Biochemist: The target is dihydropteridine reductase from Dictyostelium discoideum: MSKNILVLGGSGALGAEVVKFFKSKSWNTISIDFRENPNADHSFTIKDSGEEEIKSVIEKINSKSIKVDTFVCAAGGWSGGNASSDEFLKSVKGMIDMNLYSAFASAHIGAKLLNQGGLFVLTGASAALNRTSGMIAYGATKAATHHIIKDLASENGGLPAGSTSLGILPVTLDTPTNRKYMSDANFDDWTPLSEVAEKLFEWSTNSDSRPTNGSLVKFETKSKVTTWTNL

The starting minibinder is: SEELVAYLKQDPEFRFLLDNVRWPIEQGAGDDDVEKQADELSDFLSKKYGLSDAEIADVIREGLKQQ

Structure prediction before any mutation:
């Protein structure tokens, strides 16, 4: 019986790679994003991560009698600025919409659609473990995401029994866009998207390989070797 | 173009915009966010300093070399 993965943000660079990787392993793939992912077995588009859109997409998935073994939120946004920036309040609204509402939507999707013993993964940010004075709204929403991951690991967090709630905290990912702007960088120190997808697959198929429930897992690459550190 | 970047780094607005390209890359942000920030920096360099597309590309590459 094939396993199911649901990726919120399945049309972005990381999300699309996760969909592609799991499909190559004969998993049934479900993508939710602002745009279609034609490589997913099921692709749903939403306008935002608000109540109406999220309840509607859960109903559509339930109408297909689909439950998921792995959930990944690869969705998110970035915006800079400190408190004195003229665009600061716009940045705050944007980051809440993209990072915090998506994290809450993810939690609700997991509670409704994840199978017992399933894997639930949100994307955090290693910078948000400390001060982010030049990107305050980004850092604050990612710190809130880290808090949500830990709450979902508790017995009363609302995920199905035996679920594992994890945060992945990327550093520089190896993408064509990043290479374009940092063309003189040592790309061997950047994490390939396929390695992230492969780790998520390992955790999905071997529950004994999972970090402790509620862990924030930083990953960074040096000389093509990626280290995954439980924080 | 090291001299040009050193001159531009005296401008706090340049430093702010350069950091706004660097940080999302270092945080694993999506391509759209990185491209948006790079476009904003490029527009600033074109409008304030009159740089050509080739000069802008060199400035961004050189400016992002700092760790």
């Amino acid at each position: 019986m094939s396993k199911n993965i649901l990726v919120l943000g399945g049309s972005g660079a990381l999300g699309a790679e996760v969909v592609k990787f799991f499909k190559s392993k004969s998993w049934n793939t479900i993508s939710i994003d602002f745009r279609e992912n034609p490589n997913a077995d099921h692709s749903f588009t939403i306008k935002d991560s608000g109540e109406e859109e999220i309840k509607s997409v859960i109903e559509k998935i339930n109408s297909k009698s689909i439950k998921v073994d792995t959930f990944v939120c690869a969705a998110g946004g970035w915006s800079g600025g400190n408190a004195s920036s003229d665009e600061f309040l716009k940045s705050v609204k944007g980051m809440i919409d993209m990072n915090l509402y998506s994290a809450f939507a993810s939690a609700h999707i997991g509670a409704k659609l994840l199978n017992q013993g399933g894997l639930f993964v949100l994307t955090g940010a290693s910078a948000a473990l400390n001060r982010t004075s030049g990107m305050i709204a980004y850092g604050a929403t990612k710190a809130a995401t880290h808090h949500i991951i830990k709450d979902l690991a508790s017995e009363n967090g609302g995920l199905p029994a035996g679920s594992t709630s994890l945060g992945i905290l990327p550093v520089t990912l190896d993408t064509p866009t990043n290479r374009k702007y940092m063309s003189d960088a040592n790309f061997d120190d950047w994490t390939p998207l396929s390695e992230v997808a492969e780790k998520l697959f390992e955790w999905s198929t071997n529950s004994d390989s999972r970090p402790t429930n509620g862990s924030l897992v930083k990953f960074e690459t040096k000389s093509k070797v990626t280290t995954w550190t439980n924080l | 173009s090291e001299e040009l970047v050193a001159y531009l780094k005296q401008d706090p607005e340049f430093r702010f915009l350069l950091d706004n390209v660097r940080w999302p890359i270092e945080q694993g942000a999506g391509d759209d966010d990185v491209e948006k920030q790079a476009d904003e920096l490029s527009d600033f360099l074109s409008k304030k300093y009159g740089l050509s597309d080739a000069e802008i590309a060199d400035v961004i590459r050189e400016g992002l070399k700092q760790q």

Structural biologist: All the structures and outcomes we discuss are computed predictions, plausible but not confirmed by measurement.

Biochemist: What does the first step, G28M+R61L, do?

Structural biologist: Predicted binding is greatly reduced, so the starting design remains our template. Binder Gly28 sits in a loop grazing target Pro170, Val171 and Leu173, while binder Arg61 forms a salt bridge with target Asp184. Methionine may crowd the loop, and leucine cannot pair charges, but the variant has no reliable pose to confirm either explanation.

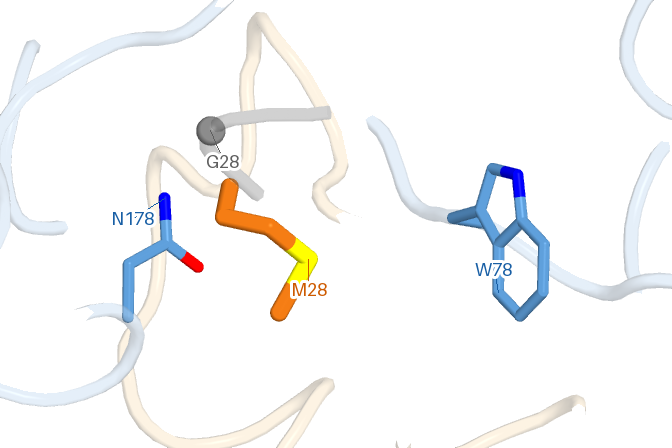
G28M near target Trp78 and Asn178, with the old binder laid onto the new pose, the old side chain gray, the new orange and target residues blue. Each close-up shows one of several predicted models, with close polar atoms joined by dashes; a bond that most other predictions lack is treated as absent in the text.

Biochemist: How does N20M+E26Y+E35N+L64M fare?

Structural biologist: It is far inferior by the score and is dropped. In the template, Asn20 touches target Trp78, Glu26 skirts target Pro170 to Thr172, and Leu64 rests on target Tyr181 and Met182. Binder Glu35 pairs with target Lys180 and hydrogen-bonds to Tyr181. The variant cannot be placed with confidence, and no single substitution can be blamed.

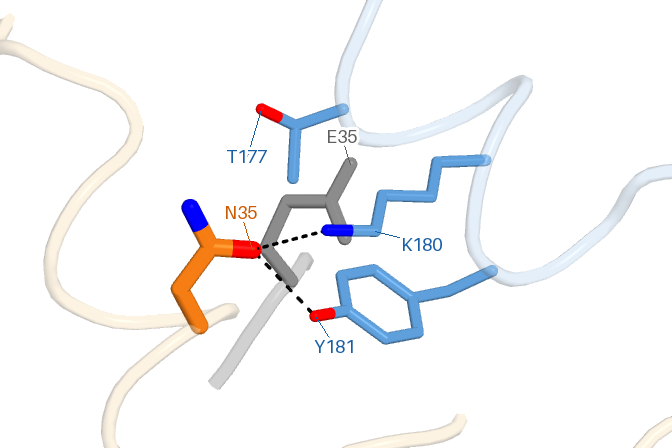
E35N with target Thr177, Lys180 and Tyr181.

Biochemist: And D33E+G63L?

Structural biologist: Predicted binding is sharply reduced, and the template stays. Binder Asp33 lies against target Gly77 and Trp78, hydrogen-bonding to the latter's backbone, whereas binder Gly63 has no lasting target contact. Glutamate's extra methylene may overshoot that backbone, though the new pose is uncertain and Leu63 could contribute.

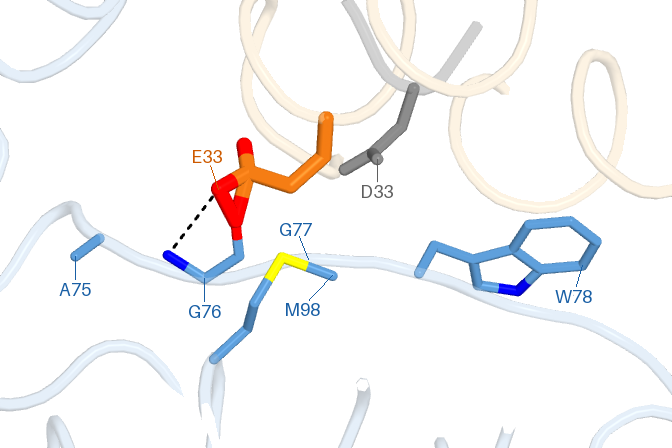
D33E with target Ala75, Gly76, Gly77, Trp78 and Met98.

Biochemist: What about G30P+D33S?

Structural biologist: This design is superior by the score and becomes the template. In the binder's loop, Gly30 has no consistent partner, but Pro30 settles against target Gly76 and Gly77. Binder Ser33 preserves the hydrogen bond to the backbone of target Trp78. Proline may stiffen the turn, while serine makes the bond without burying a charge; either could account for the gain.

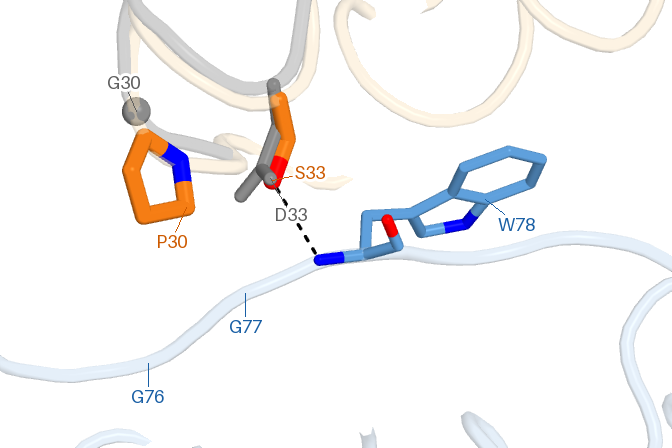
G30P+D33S with target Gly76, Gly77 and Trp78.

Biochemist: What happens with W23D+V34A?

Structural biologist: Predicted binding is greatly reduced, so neither is kept. Binder Trp23 covers target Trp78, Gly134 and Met135, and binder Val34 meets target Thr177 and Tyr181. No dependable pose emerges afterward. Plausibly, a carboxylate suits the first, largely nonpolar patch poorly, while alanine leaves the second underfilled.

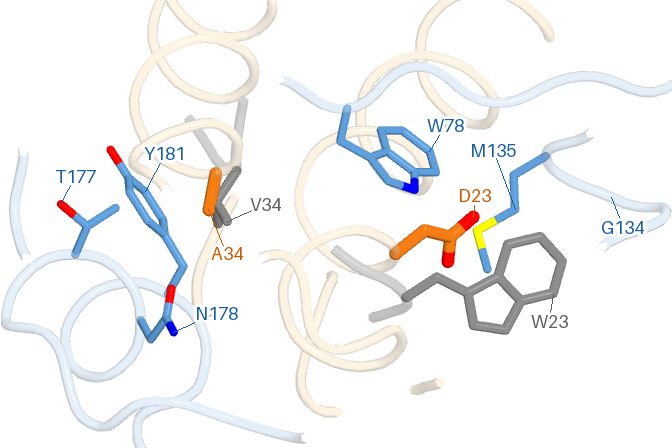
W23D+V34A with target Trp78, Gly134, Met135, Thr177 and Tyr181.

Biochemist: How does P24A+Q27T compare?

Structural biologist: Predicted binding is improved, and both substitutions carry forward. Binder Ala24 touches target Trp78, as the proline does. At binder position 27, threonine gives up glutamine's hydrogen bond to the backbone of target Ala127, but retains Tyr138 and adds Met135. Removing proline may relax helix 2, and compact threonine may fit this patch better, but their effects are not separated.

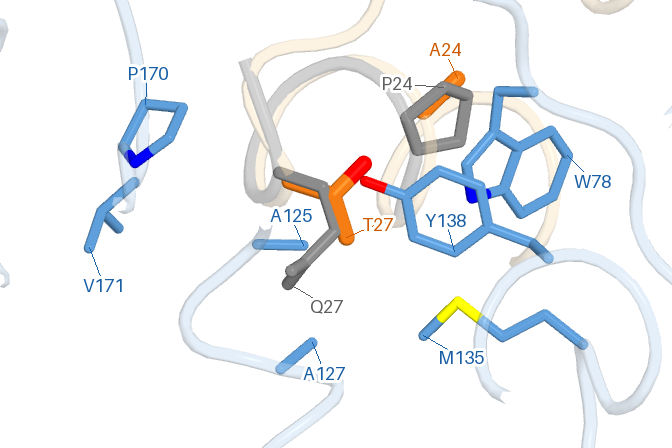
P24A+Q27T with target Trp78, Ala127, Met135 and Tyr138.

Biochemist: What comes of W23M+E40L?

Structural biologist: Predicted binding is essentially unchanged, so the template stands. Binder Met23 keeps tryptophan's contacts with target Trp78 and Met135 but loses Gly134, suggesting that a slimmer hydrophobic side chain suffices. Binder position 40 makes no steady contact as either glutamate or leucine.

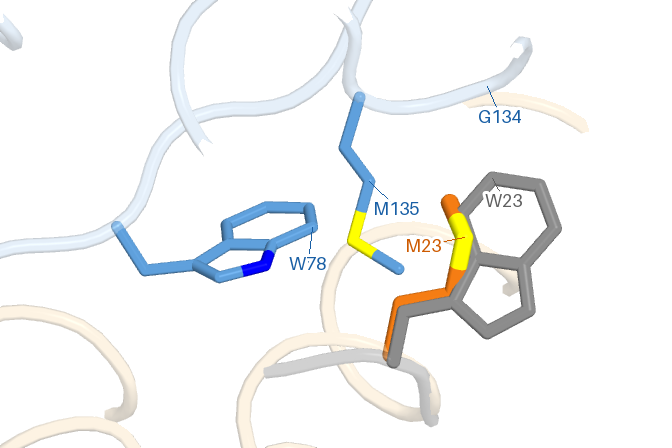
W23M with target Trp78, Gly134 and Met135.

Biochemist: And the step with I25M+S33E?

Structural biologist: By the score it is far inferior, and it is discarded. The template's Ile25 nestles against target Asn178 and Met182, and its Ser33 bonds to the backbone of target Trp78. Glutamate at 33 again accompanies an unreliable pose, which hints at a length limit, though losing isoleucine's branched shape may also matter.

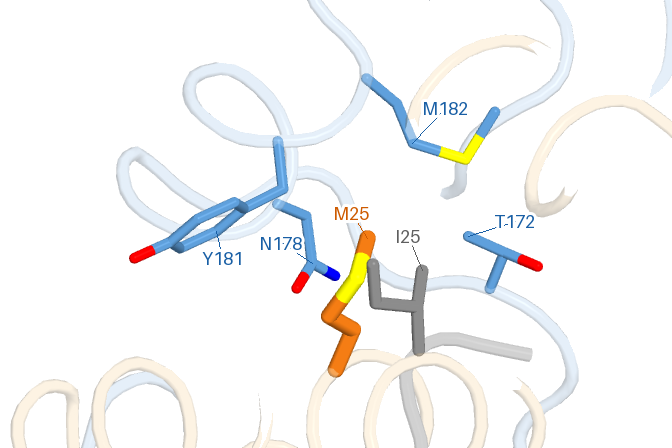
I25M with target Thr172, Asn178, Tyr181 and Met182.

Biochemist: What does D31Q+Q37F give?

Structural biologist: Greatly reduced predicted binding, so the template holds. Binder Asp31 hydrogen-bonds to target Thr175 and Thr177; glutamine reaches target Ala13 and still bonds to Thr177, but not Thr175. Binder Phe37 stays on target Trp78 and adds Ser79. Among other shifts, binder Glu35 loses its salt bridge to target Lys180. Aspartate may suit the paired hydroxyls better, but this step does not isolate it.

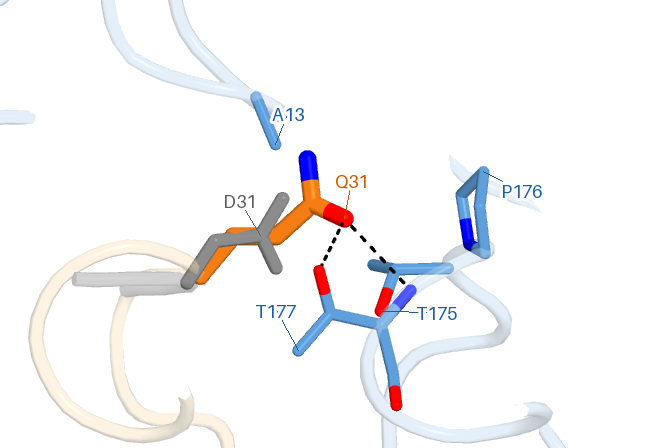
D31Q with target Ala13, Thr175, Pro176 and Thr177.

Biochemist: How about W23M+A57K+E62I+K65A?

Structural biologist: It is slightly superior by the score, and all four enter the template. Binder Met23 again lies on target Trp78 and Met135, while binder positions 57 and 62 have no regular target partner before or after. Binder Ala65 barely reaches target Asp184, giving up lysine's salt bridge. The contacts do not explain this small gain.

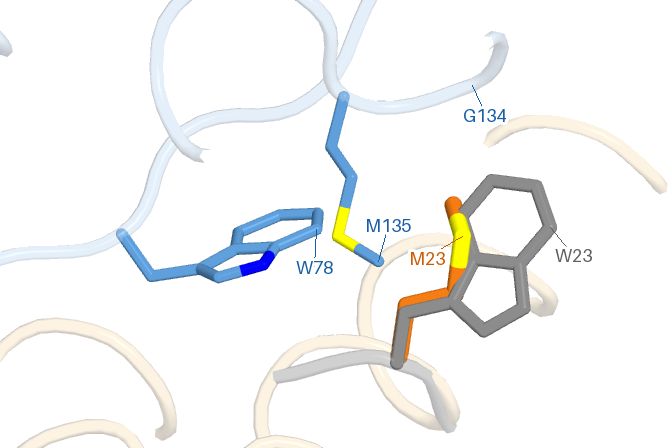
W23M with target Trp78, Gly134 and Met135.

Biochemist: What is the effect of T27S+P30G+A38V+I60L?

Structural biologist: Predicted binding is reduced, and none is retained. Binder Ser27 gains hydrogen bonds to target Trp78 and Tyr138 but loses Met135, and binder Gly30 lets go of target Gly76 and Gly77. Binder Val38 still meets target Tyr181, which binder position 60 only brushes either way. Binder Asp31 also loses its bond to target Thr175. Lost packing and a looser loop may outweigh the new bonds.

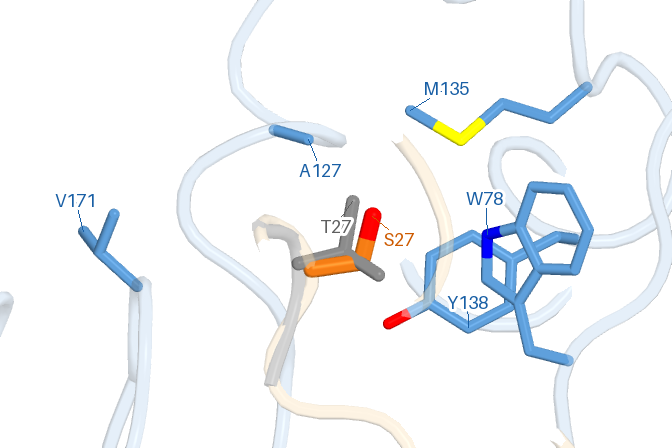
T27S with target Trp78, Ala127, Met135, Tyr138 and Val171.

Biochemist: And F16S+A29Y?

Structural biologist: That pair is far inferior by the score and is set aside. Binder Phe16 only grazes target Gly81, whereas Ala29, in the binder's loop, tucks against target Trp78. Tyrosine may be too bulky there, or serine may weaken the binder's fold; without a trustworthy pose, both remain guesses.

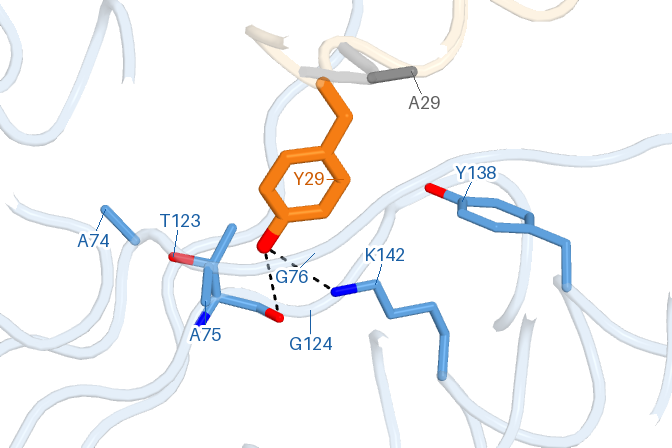
A29Y with target Ala74, Ala75, Gly76, Tyr138 and Lys142.

Biochemist: Where does D31T+A38Y land?

Structural biologist: Predicted binding is about the same, and the template is kept. Binder Thr31 touches target Thr177 without aspartate's hydrogen bonds. Binder Tyr38 contacts target Tyr181, as alanine does, while binder Glu35 loses its salt bridge to target Lys180 and its hydrogen bond to Tyr181. Perhaps the larger ring compensates, or these polar links matter less than they appear to.

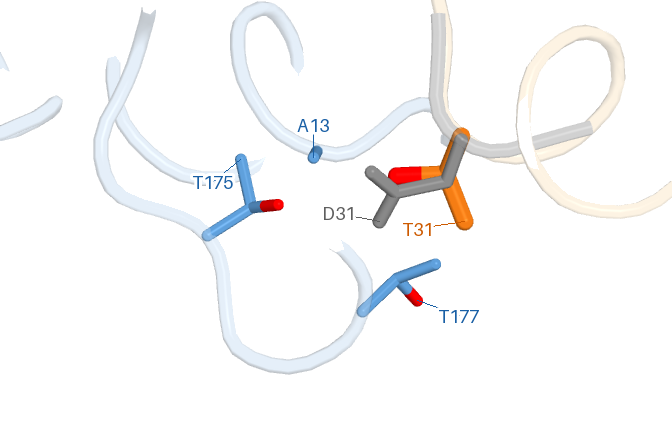
D31T with target Ala13, Thr175 and Thr177.

Biochemist: What about E40L+E55Q?

Structural biologist: The design is roughly level by the score and is not adopted. Neither binder position, 40 in helix 3 or 55 in helix 4, engages the target steadily before or after, which may be why removing their charges matters little.

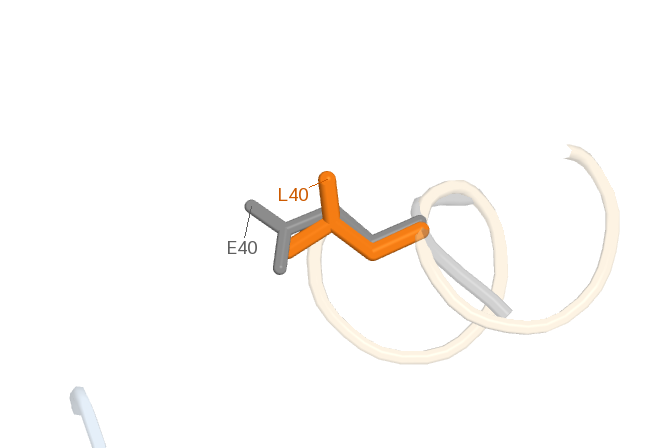
E40L, with no target residue close enough to be drawn.

Biochemist: How does N20W+P30Q turn out?

Structural biologist: Predicted binding is greatly reduced, leaving the template in place. Binder Trp20 keeps asparagine's contact with target Trp78 and extends to Gly80 and Gly81. Binder Gln30 trades proline's packing against target Gly76 and Gly77 for a hydrogen bond to the Gly76 backbone. The contacts hardly explain so large a drop, though losing proline's rigidity might contribute.

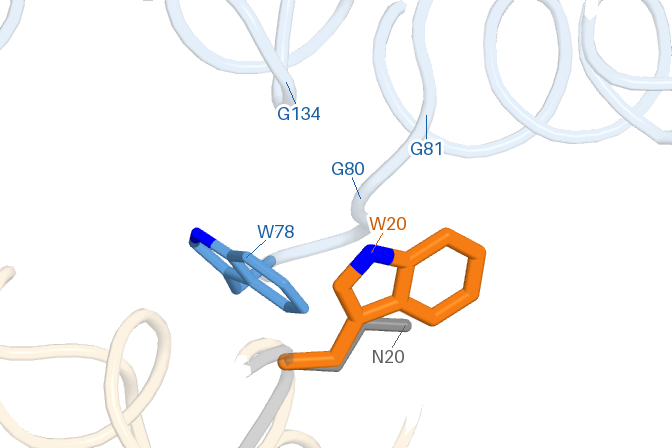
N20W with target Trp78, Gly80, Gly81 and Gly134.

Biochemist: And I25Y+D31Q?

Structural biologist: The result is far inferior by the score and is not carried forward. It alters both binder Ile25, against target Asn178 and Met182, and binder Asp31, bonded to target Thr175 and Thr177. Both replacements are larger and might crowd the interface, but the pose is too uncertain to assign new contacts.

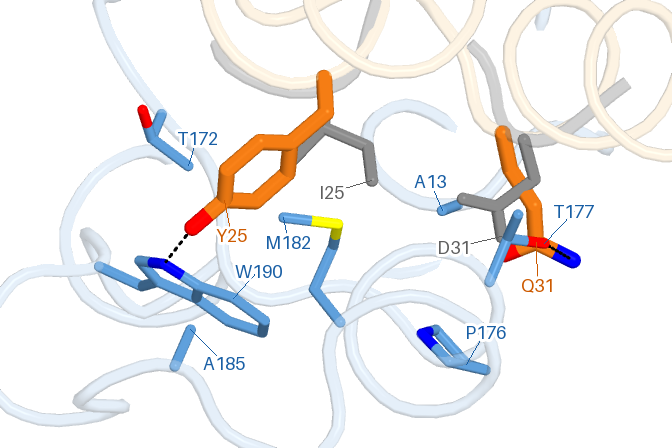
I25Y+D31Q with target Ala13, Thr172, Thr177, Met182 and Trp190.

Biochemist: What follows from R22M+A24V+E26I+D31Y?

Structural biologist: Predicted binding is much reduced, so the template remains. Binder positions 22 and 26 both leave target Met182, with Ile26 bonding through its backbone to target Thr172, while binder Val24 stays on target Trp78. Binder Tyr31 abandons the threonines for target Ala74 to Gly77 and Lys142, and binder Pro30 loses its hold on those glycines. The tyrosine may displace the loop, although four substitutions blur the cause.

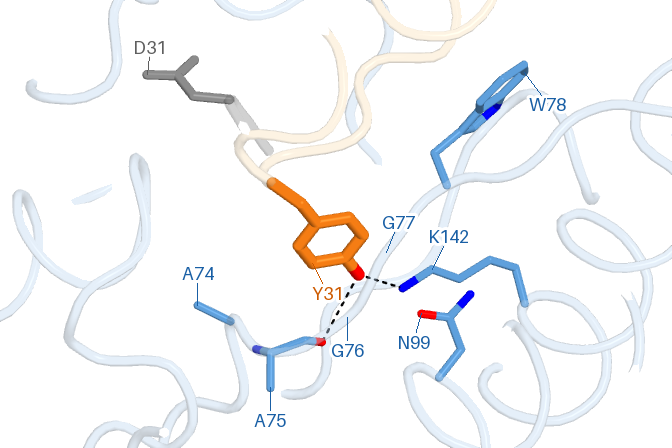
D31Y near target Ala74, Ala75, Gly76, Gly77 and Lys142, with the old binder laid onto the new pose.

Biochemist: What does D31Q+Q37Y do?

Structural biologist: It is inferior by the score and is dropped. Binder Gln31 again reaches target Ala13 while losing the hydrogen bond to Thr175. Binder Tyr37 keeps target Trp78, adds Ser79 and bonds to the Gly80 backbone. Meanwhile, binder Pro30 slips off target Gly76, and binder Val34 off target Tyr181, suggesting that the new contacts come at the expense of existing packing.

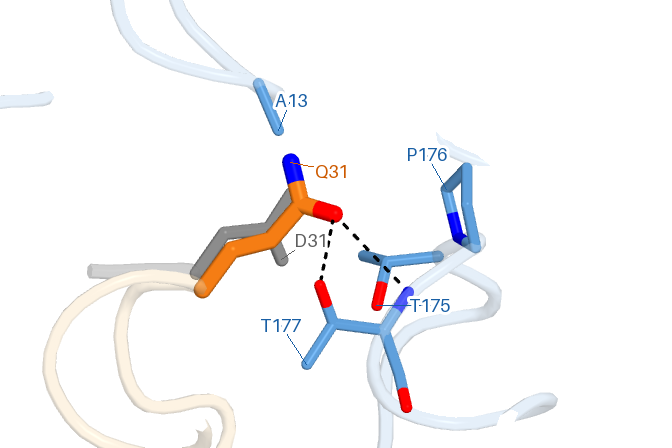
D31Q with target Ala13, Thr175, Pro176 and Thr177.

Biochemist: Which design is best overall?

Structural biologist: The template carrying W23M+P24A+Q27T+G30P+D33S+A57K+E62I+K65A. It is far superior to the start by the score, and its interface is confidently predicted. Its sequence is: SEELVAYLKQDPEFRFLLDNVRMAIETGAPDDSVEKQADELSDFLSKKYGLSDAEIKDVIRIGLAQQ

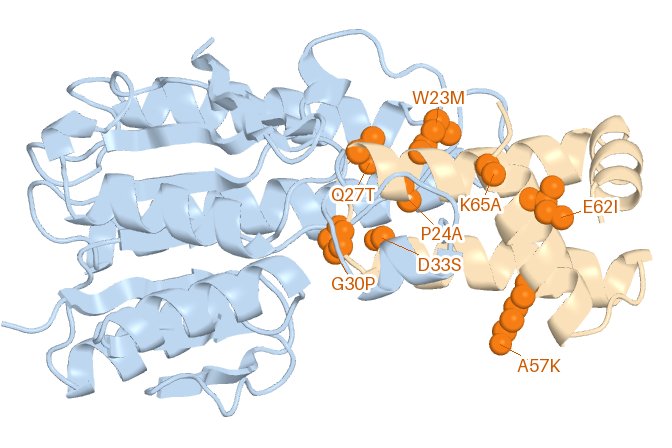
The whole final complex, with the target pale blue, the binder pale orange and side chains that differ from the start as orange spheres.

Biochemist: So what does this target want from a binder?

Structural biologist: The predictions favor a compact helix-loop-helix fitted around target Trp78. On the binder, that means methionine or tryptophan at 23, small residues at 24 and 29, and a short hydrogen-bonding side chain such as serine at 33. Binder Thr27 meets target Met135 and Tyr138, Pro30 lies over target Gly76 and Gly77, and Gly28 bonds backbone to backbone with target Val171.

Along target Thr177 to Met182, the favored design offers nonpolar Ile25, Val34 and Leu64. It also keeps Asp31 for the target's threonines, and Glu35 and Arg61 for target Lys180 and Asp184, although one variant loses the polar bonds at 31 and 35 at no clear predicted cost.

The predictions disfavor designs with aspartate at binder position 23, glutamate at 33, glutamine or tyrosine at 31, bulk at 28 or 29, aromatic rings at 37, or a replacement for Ile25 or Pro30. Because the substitutions come in groups, these preferences are inferences, but together they suggest that a snug fit counts for more than extra contacts from larger side chains.